A glutamate on one of the target's helices sits at the centre of this site, with a histidine to one side and a largely nonpolar loop to the other. The target is an antibiotic biosynthesis monooxygenase from Desulfovibrio, and the binder is an antibody Fv.

Target sequence: MTSHVRVTAVLIALPGKSDAVKAAIETVVPHTRKEEGCIQYDPHRCTTDSNKFLFFEEWVSQDHLDAHLHQPHLLAFREKVSGLLAHAPEVLVWKPL

Starting design: VH: QVQLVQSGAEVKKPGASVKVSCKASGYTFTDYVISWVRQAPGQGLEWMGVIDDEGITSYAQKLQGRVTMTTDTSTSTAYMELRSLRSDDTAVYYCARWLDKGEKVWGQGTTVTVSS VL: DIQMTQSPSSLSASVGDRVTITCRASEDVIIFLSWYQQKPGKAPKLLIYAADYLQTGVPSRFSGSGSGTDFTLTISSLQPEDFATYYCQQLLYMPTFGQGTKLEIK

Predicted starting complex, target first:
Amino acid sequence: MTSHVRVTAVLIALPGKSDAVKAAIETVVPHTRKEEGCIQYDPHRCTTDSNKFLFFEEWVSQDHLDAHLHQPHLLAFREKVSGLLAHAPEVLVWKPL
Amino acid sequence: QVQLVQSGAEVKKPGASVKVSCKASGYTFTDYVISWVRQAPGQGLEWMGVIDDEGITSYAQKLQGRVTMTTDTSTSTAYMELRSLRSDDTAVYYCARWLDKGEKVWGQGTTVTVSS
Amino acid sequence: DIQMTQSPSSLSASVGDRVTITCRASEDVIIFLSWYQQKPGKAPKLLIYAADYLQTGVPSRFSGSGSGTDFTLTISSLQPEDFATYYCQQLLYMPTFGQGTKLEIK
Repeated sequence: MTSHVRVTAVLIALPGKSDAVKAAIETVVPHTRKEEGCIQYDPHRCTTDSNKFLFFEEWVSQDHLDAHLHQPHLLAFREKVSGLLAHAPEVLVWKPL
Repeated sequence: QVQLVQSGAEVKKPGASVKVSCKASGYTFTDYVISWVRQAPGQGLEWMGVIDDEGITSYAQKLQGRVTMTTDTSTSTAYMELRSLRSDDTAVYYCARWLDKGEKVWGQGTTVTVSS
Repeated sequence: DIQMTQSPSSLSASVGDRVTITCRASEDVIIFLSWYQQKPGKAPKLLIYAADYLQTGVPSRFSGSGSGTDFTLTISSLQPEDFATYYCQQLLYMPTFGQGTKLEIK
């Protein structure tokens, strides 16, 4: 599908808070994977910096990504982790080459 | 219908501590994120922090070291304790929770007055 | 910290007027911005979340728009019960509120 939306999100935890961020991620992932249009929602932890996390995401369309961004489970997740991060998350949208 | 009911008003002296409770009723106290927000007289809203159902906390940087948030699942109650009180901690303290379908429910507020 | 600056700080308007209130973030907050209404002596009430989604039970005369750093709350036809202070809040990082906009109805 040439219209799929691909997203990366990078979260960097404050020192001493990375296990709390990991736990929050583990809670939100099952809810997100049940959403209509979620093709991929995969969190990762950096092997050389345990405070750094990366989501690989793929959604059927922009409308599906927009619906995801309005989900209560995502809003609660964002409020929970927002005080555990060293700075604002980096979120980028990608086109395949 | 979910309600959050907070403990009553408190008058404290500088240097004391205050512990405000927030009891949930009308819904199960699971899978929650409880946030705390305060508002000084005539001022805007200030986010203080959150606690989740696993006990994970996140605090506003300016309050780190003076605030502790806890929960008691058996009584469906969240607590916020603020220590080493100062006169500029005089405020109305609110708890709030996200519900399913994007609704956010607030407690009625607890007035804490810090005066000598 | 992400600073949220609201404009105007206060305004007066008549019943039936179209009112706009703006909120500017010091950094890109994507769409993670909420609008709250607060009446004197009451807890805040969520009106709009994720920039443009209306909370259940909020009248359709309220709408939100924007993304990134610039956001707008609009009341299309002001009613007497809309007298309140309005706050924006970002939820991207270390949630912060705007300073508030007091709306007075003539």

HC and LC mark the binder's heavy and light chains, each numbered sequentially rather than by an antibody scheme. Residues without a chain label belong to the target. All structures and effects here come from computer prediction, not measurement.

At the start, that glutamate, Glu79, takes hydrogen bonds from HC Ser35, Trp47 and Trp98 and forms a salt bridge with HC Lys104. The LC meets His70 through CDR-L2 and the loop from Ser82 to Pro89 through CDR-L3.

## Candidate 1: LC 91 and 92

Two CDR-L3 mutations, LC leucine 91 to aspartate and leucine 92 to phenylalanine, improve the modelled interface. LC Leu92 reaches only Pro89, whereas the larger ring covers Ala88, Pro89 and Val91. LC Asp91 gives up leucine's packing against Glu79 and lies near Arg78, a plausible partner for an acid. Glu79 also loses its bonds to HC Trp98 and Lys104. The credit cannot be divided here, and both mutations enter the working design.

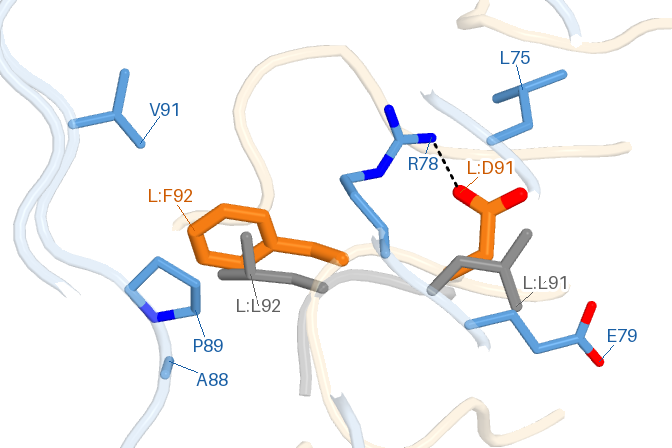
LC leucine 91 to aspartate and leucine 92 to phenylalanine near Arg78, Glu79, Pro89 and Val91, with old side chains gray, new ones orange and target residues blue. The close-ups each come from a single predicted structure, whose polar contacts are dashed; the text follows the consensus of the predictions, so the two can differ.

## Candidate 2: HC 58

With HC serine 58 to threonine, in CDR-H2, the modelled interface deteriorates. Serine hydrogen-bonds to the backbone of Lys80 and Gly83 and lies against Gly83 and Leu84. Threonine keeps only the Gly83 packing, suggesting that its extra methyl fits poorly. Serine stays.

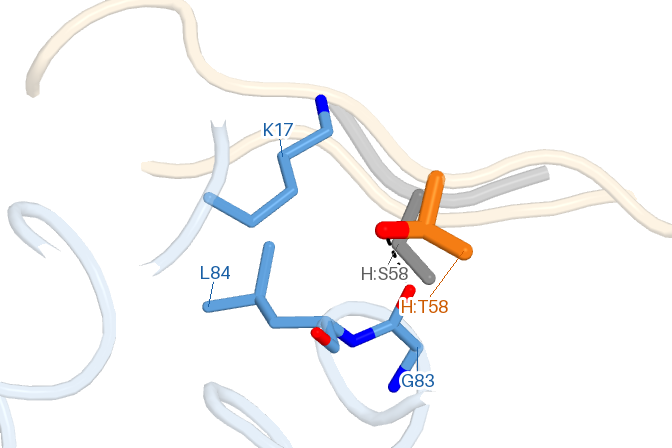
HC serine 58 to threonine near Gly83 and Leu84, with the old binder overlaid on the new pose.

## Candidate 3: HC 102 and LC 93

HC glycine 102 to methionine comes with LC tyrosine 93 to aspartate, and the modelled interface deteriorates sharply. The methionine, in CDR-H3, adds packing on Pro72 and Leu75. The tyrosine, however, spans Ser82, Leu85, His87, Ala88 and Pro89 and bonds to the Leu85 backbone, while aspartate reaches only Ala88. That lost coverage is the likelier cause. Neither mutation is kept.

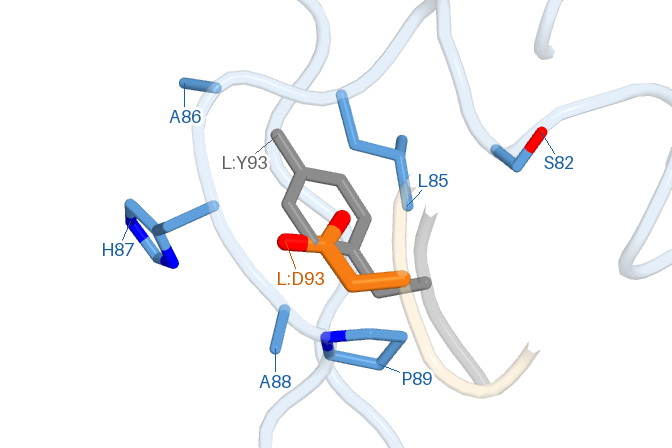
LC tyrosine 93 to aspartate beside the Ser82 to Pro89 loop.

## Candidate 4: LC 32 and 93

Pairing LC phenylalanine 32 to leucine with LC tyrosine 93 to serine makes the modelled interface deteriorate severely. No reliable pose emerges, so new contacts cannot be read. The pair removes two aromatic rings, one from Leu69, Leu74 and Arg78 and one from the loop, and either loss could matter. The working design retains both rings.

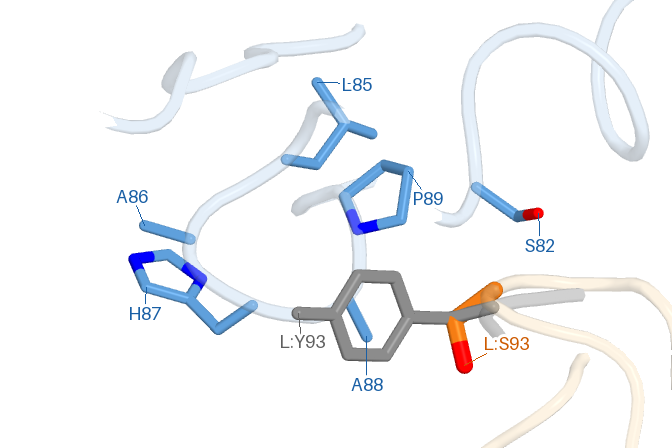
LC tyrosine 93 to serine, with Ser82 and Leu85 through Pro89.

## Candidate 5: HC 57 and LC 50

The mutations are HC threonine 57 to alanine and LC alanine 50 to threonine, and the modelled interface improves. HC 57 only grazes Leu84 before and after. LC Thr50 keeps alanine's packing on His70 and adds two hydrogen bonds to it, one involving backbone. A hydroxyl suits an imidazole, making this the more plausible contributor, though it is not tested alone. Both are carried forward.

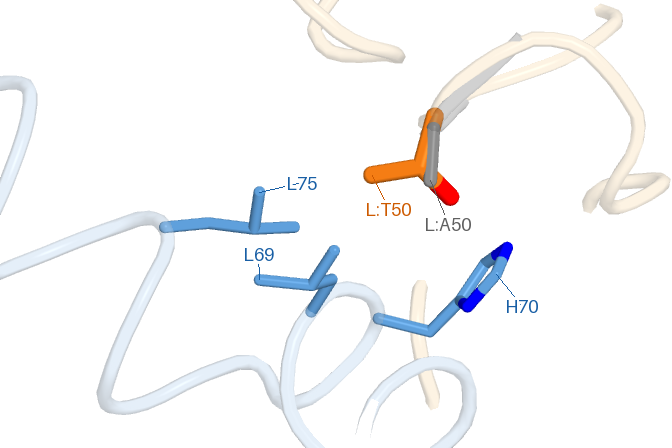
LC alanine 50 to threonine beside Leu69, His70 and Leu75.

## Candidate 6: LC 50

When LC threonine 50 changes to isoleucine, the modelled interface deteriorates. Isoleucine is also branched and still touches His70, but both hydrogen bonds vanish, as does one from LC Asp52. The histidine seems to prefer polar partners to extra hydrocarbon, and threonine remains.

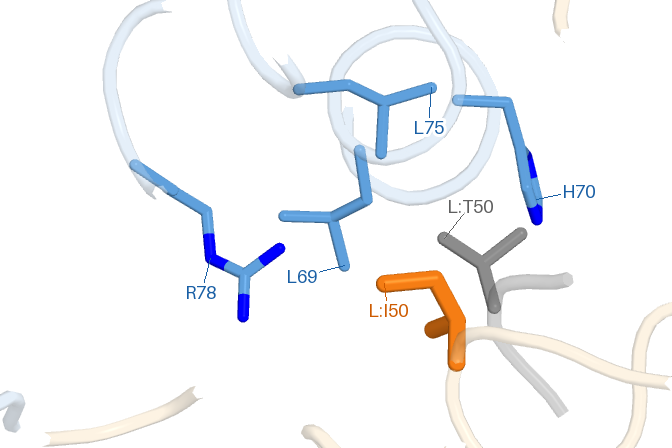
LC threonine 50 to isoleucine with Leu69, His70, Leu75 and Arg78.

## Candidate 7: HC 33 and 58

HC valine 33 to tryptophan, together with HC serine 58 to threonine, brings a large deterioration of the modelled interface. In CDR-H1, tryptophan extends valine's Lys80 contact to Ala76 and Phe77. Threonine keeps the bond to the Lys80 backbone but again loses Leu84. These contacts do not explain so large a drop, and the pair is discarded.

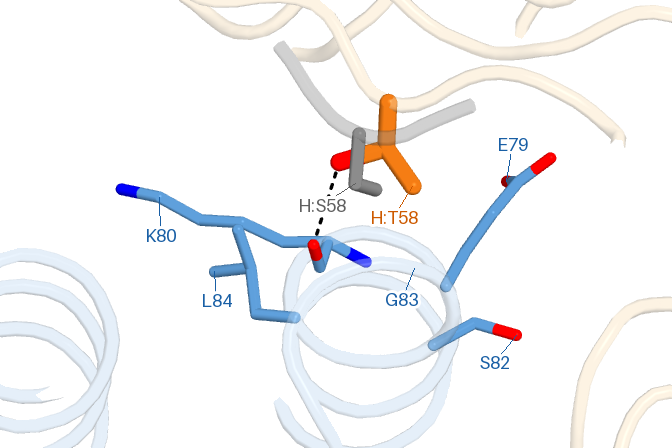
HC serine 58 to threonine near Lys80, Gly83 and Leu84.

## Candidate 8: HC 35

HC serine 35 to arginine leaves the modelled interface essentially unchanged. A hydrogen bond to Glu79 becomes a salt bridge with added packing, but three LC contacts, to Leu85, Pro89 and Val91, disappear. Gain and loss may cancel, and the working design keeps serine.

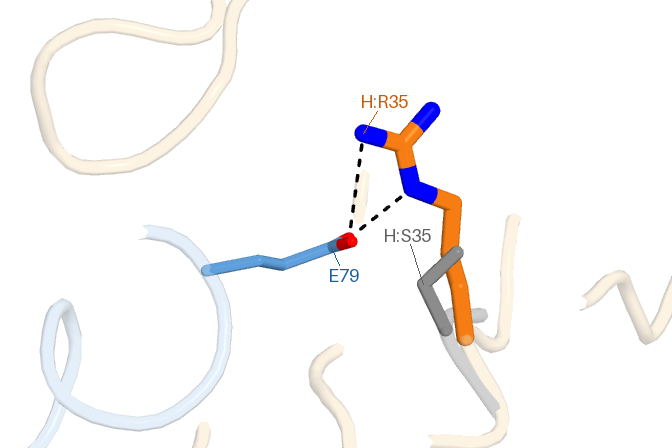
HC serine 35 to arginine beside Glu79.

## Candidate 9: HC 35 and 56

Under HC serine 35 to glycine and isoleucine 56 to tyrosine, the modelled interface deteriorates greatly. Glycine has no side chain to bond with Glu79. Tyrosine packs against Ala20 and Ala23, where isoleucine merely brushes Ala20. Depriving the acid of a partner may be costly, but the tyrosine could also be responsible. Neither is adopted.

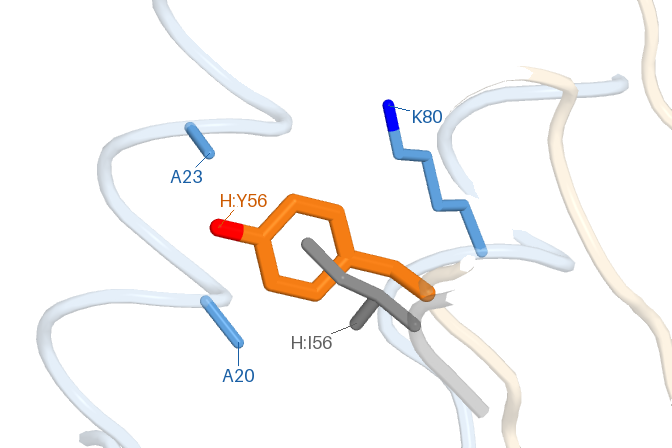
HC isoleucine 56 to tyrosine with Ala20, Ala23 and Lys80.

## Candidate 10: HC 58 and LC 91

Combining HC serine 58 to alanine with LC aspartate 91 to serine, we see the modelled interface deteriorate. Alanine still packs on Gly83 and Leu84 but loses the bond to the Lys80 backbone. LC 91 stays at the edge of Arg78, now without a complementary charge. The effects cannot be separated, and both mutations are dropped.

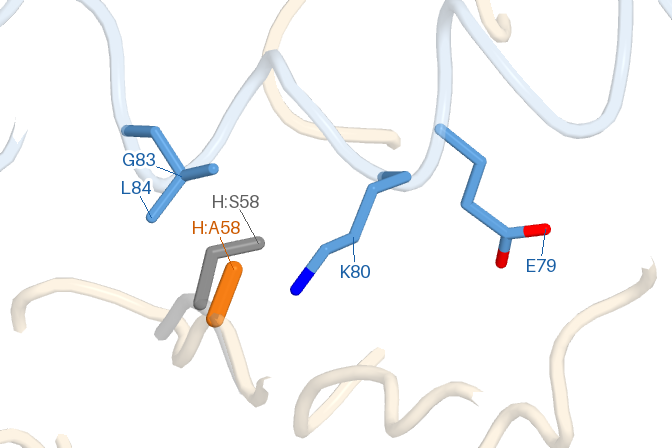
HC serine 58 to alanine near Lys80, Gly83 and Leu84.

## Candidate 11: HC 50 and LC 32

HC valine 50 to leucine plus LC phenylalanine 32 to arginine causes the modelled interface to deteriorate steeply. The leucine keeps Glu79 but loses Lys80. The arginine, in CDR-L1, abandons Leu69 and Leu74 and puts a positive charge beside Arg78. Lost nonpolar packing and repulsion probably both count, and the working design stands.

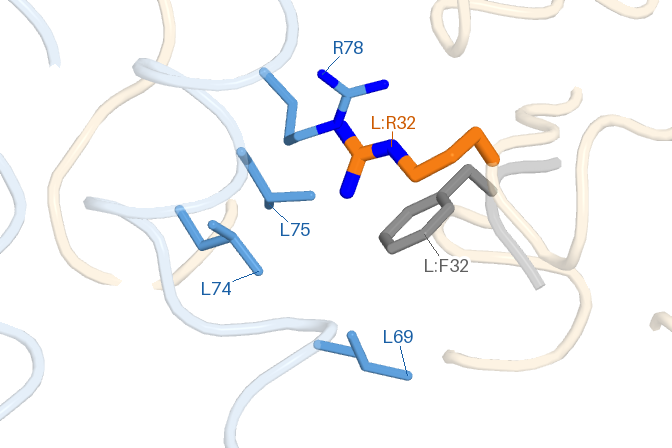
LC phenylalanine 32 to arginine with Leu69, Leu74, Leu75 and Arg78.

## Candidate 12: HC 58 and LC 95

After HC serine 58 to asparagine and LC proline 95 to aspartate, the modelled interface deteriorates badly. Asparagine loses the Lys80 bond and Leu84 contact. LC 95 hardly meets Ser82 in either form, though removing proline might loosen CDR-L3. Both are set aside.

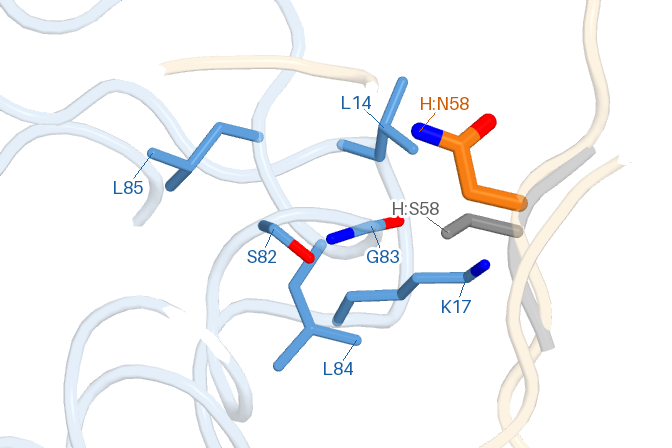
HC serine 58 to asparagine near Ser82, Gly83 and Leu84, with the old binder overlaid on the new pose.

## Candidate 13: LC 50 and 91

LC threonine 50 to isoleucine returns alongside LC aspartate 91 to leucine, and the modelled interface deteriorates heavily. Isoleucine packs on Leu69, His70 and Leu75 but forfeits the His70 hydrogen bonds. Leucine packs on Leu75 and Glu79. The drop exceeds that for isoleucine alone, suggesting that an acid near Arg78 is worth more than this packing. Neither mutation survives.

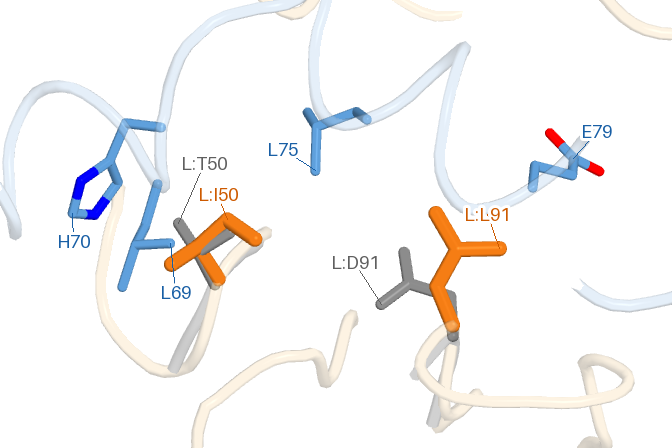
LC threonine 50 to isoleucine and aspartate 91 to leucine, with Leu69, His70, Leu75 and Glu79.

## Candidate 14: HC 58

With HC serine 58 to glycine, the modelled interface improves. Glycine loses the Lys80 bond and only skims Ser82, Gly83 and Leu84, so that bond is evidently dispensable. Meanwhile HC Trp47 gains Ser82 and LC Tyr93 gains Ala86. Removing the side chain may let the loop settle against its other partners, consistent with the setbacks involving threonine, asparagine and alanine. Glycine joins the working design.

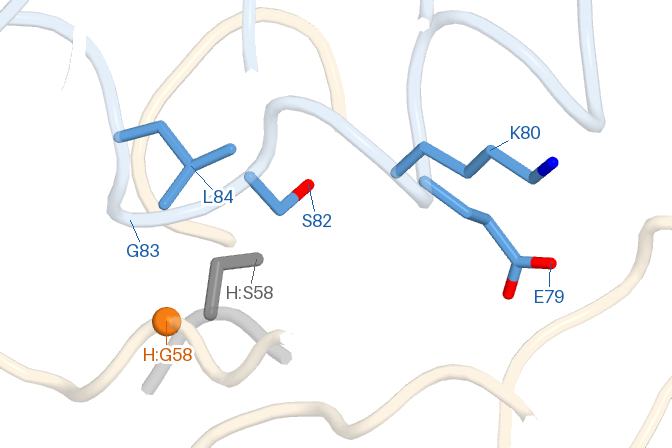
HC serine 58 to glycine near Lys80, Ser82, Gly83 and Leu84.

## Candidate 15: LC 32 and 53

LC phenylalanine 32 to isoleucine and tyrosine 53 to glutamate together make the modelled interface deteriorate sharply. Glutamate still touches His70, as tyrosine does. Isoleucine holds Arg78 but misses Leu69 and Leu74, and LC Asp91 loses a hydrogen bond to Arg78. Nonpolar character without the ring's reach appears insufficient, although the glutamate may contribute. Both are rejected.

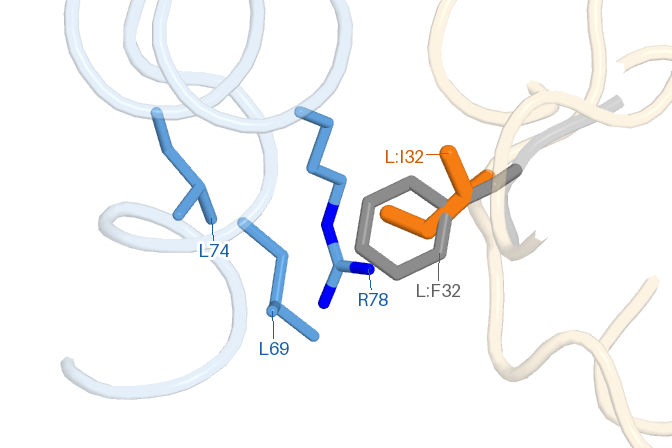
LC phenylalanine 32 to isoleucine with Leu69, Leu74 and Arg78.

## Candidate 16: HC 33 and LC 93

For HC valine 33 to isoleucine with LC tyrosine 93 to phenylalanine, the modelled interface deteriorates. Isoleucine trades Lys80 for Ala76 while keeping Glu79. Phenylalanine preserves much of the loop packing but, lacking a hydroxyl, loses hydrogen bonds to the backbone of Leu85, Ala86 and His87. That loss is a plausible cause, though not isolated. Neither mutation is retained.

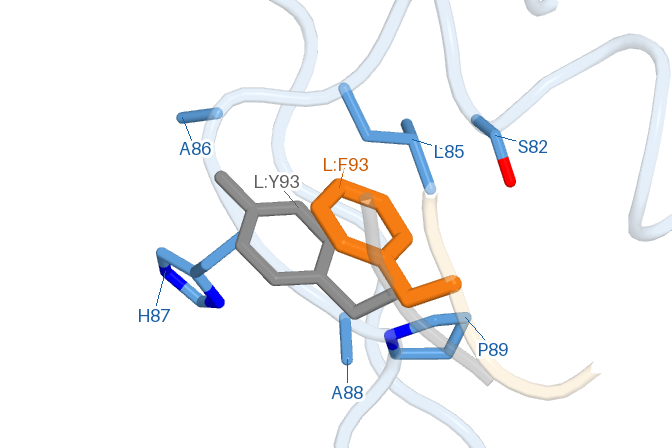
LC tyrosine 93 to phenylalanine beside the Ser82 to Pro89 loop.

## What the target wants

Candidate 14 is the best overall, with a confidently modelled interface that improves greatly on the start. It carries HC Ala57 and Gly58 and LC Thr50, Asp91 and Phe92.

Final design: VH: QVQLVQSGAEVKKPGASVKVSCKASGYTFTDYVISWVRQAPGQGLEWMGVIDDEGIAGYAQKLQGRVTMTTDTSTSTAYMELRSLRSDDTAVYYCARWLDKGEKVWGQGTTVTVSS VL: DIQMTQSPSSLSASVGDRVTITCRASEDVIIFLSWYQQKPGKAPKLLIYTADYLQTGVPSRFSGSGSGTDFTLTISSLQPEDFATYYCQQDFYMPTFGQGTKLEIK

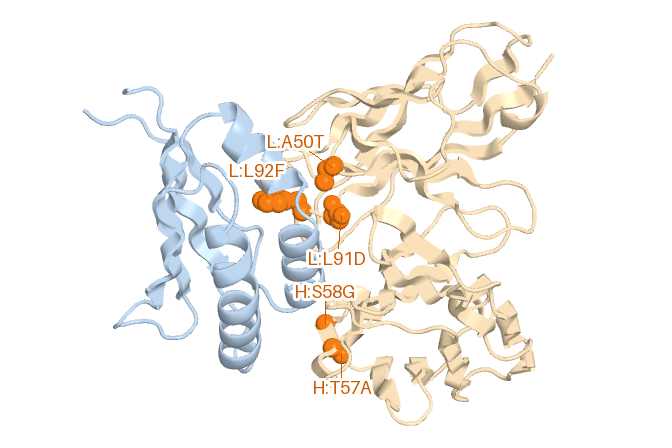
The whole final complex, target pale blue and binder pale orange, with side chains that differ from the start as orange spheres.

The predictions favor three LC aromatics: Phe32 across Leu69, Leu74 and Arg78, Phe92 over Ala88, Pro89 and Val91, and Tyr93 along the loop, where it also bonds to the backbone. These preferences rest on paired mutations. His70 is best served by polar partners, LC Thr50 and Asp52, and Arg78 by an acid, LC Asp91, which forms a salt bridge in the final model. At HC 58, facing Gly83, the predictions favor having no side chain.

They argue against positive charge beside Arg78, shrinking the rings at LC 32 and 93, replacing LC Thr50 or Asp91 with hydrocarbon, and crowding HC 58. An added salt bridge to Glu79 brings no predicted gain, and extra packing is a poor guide when it costs a well-matched polar partner.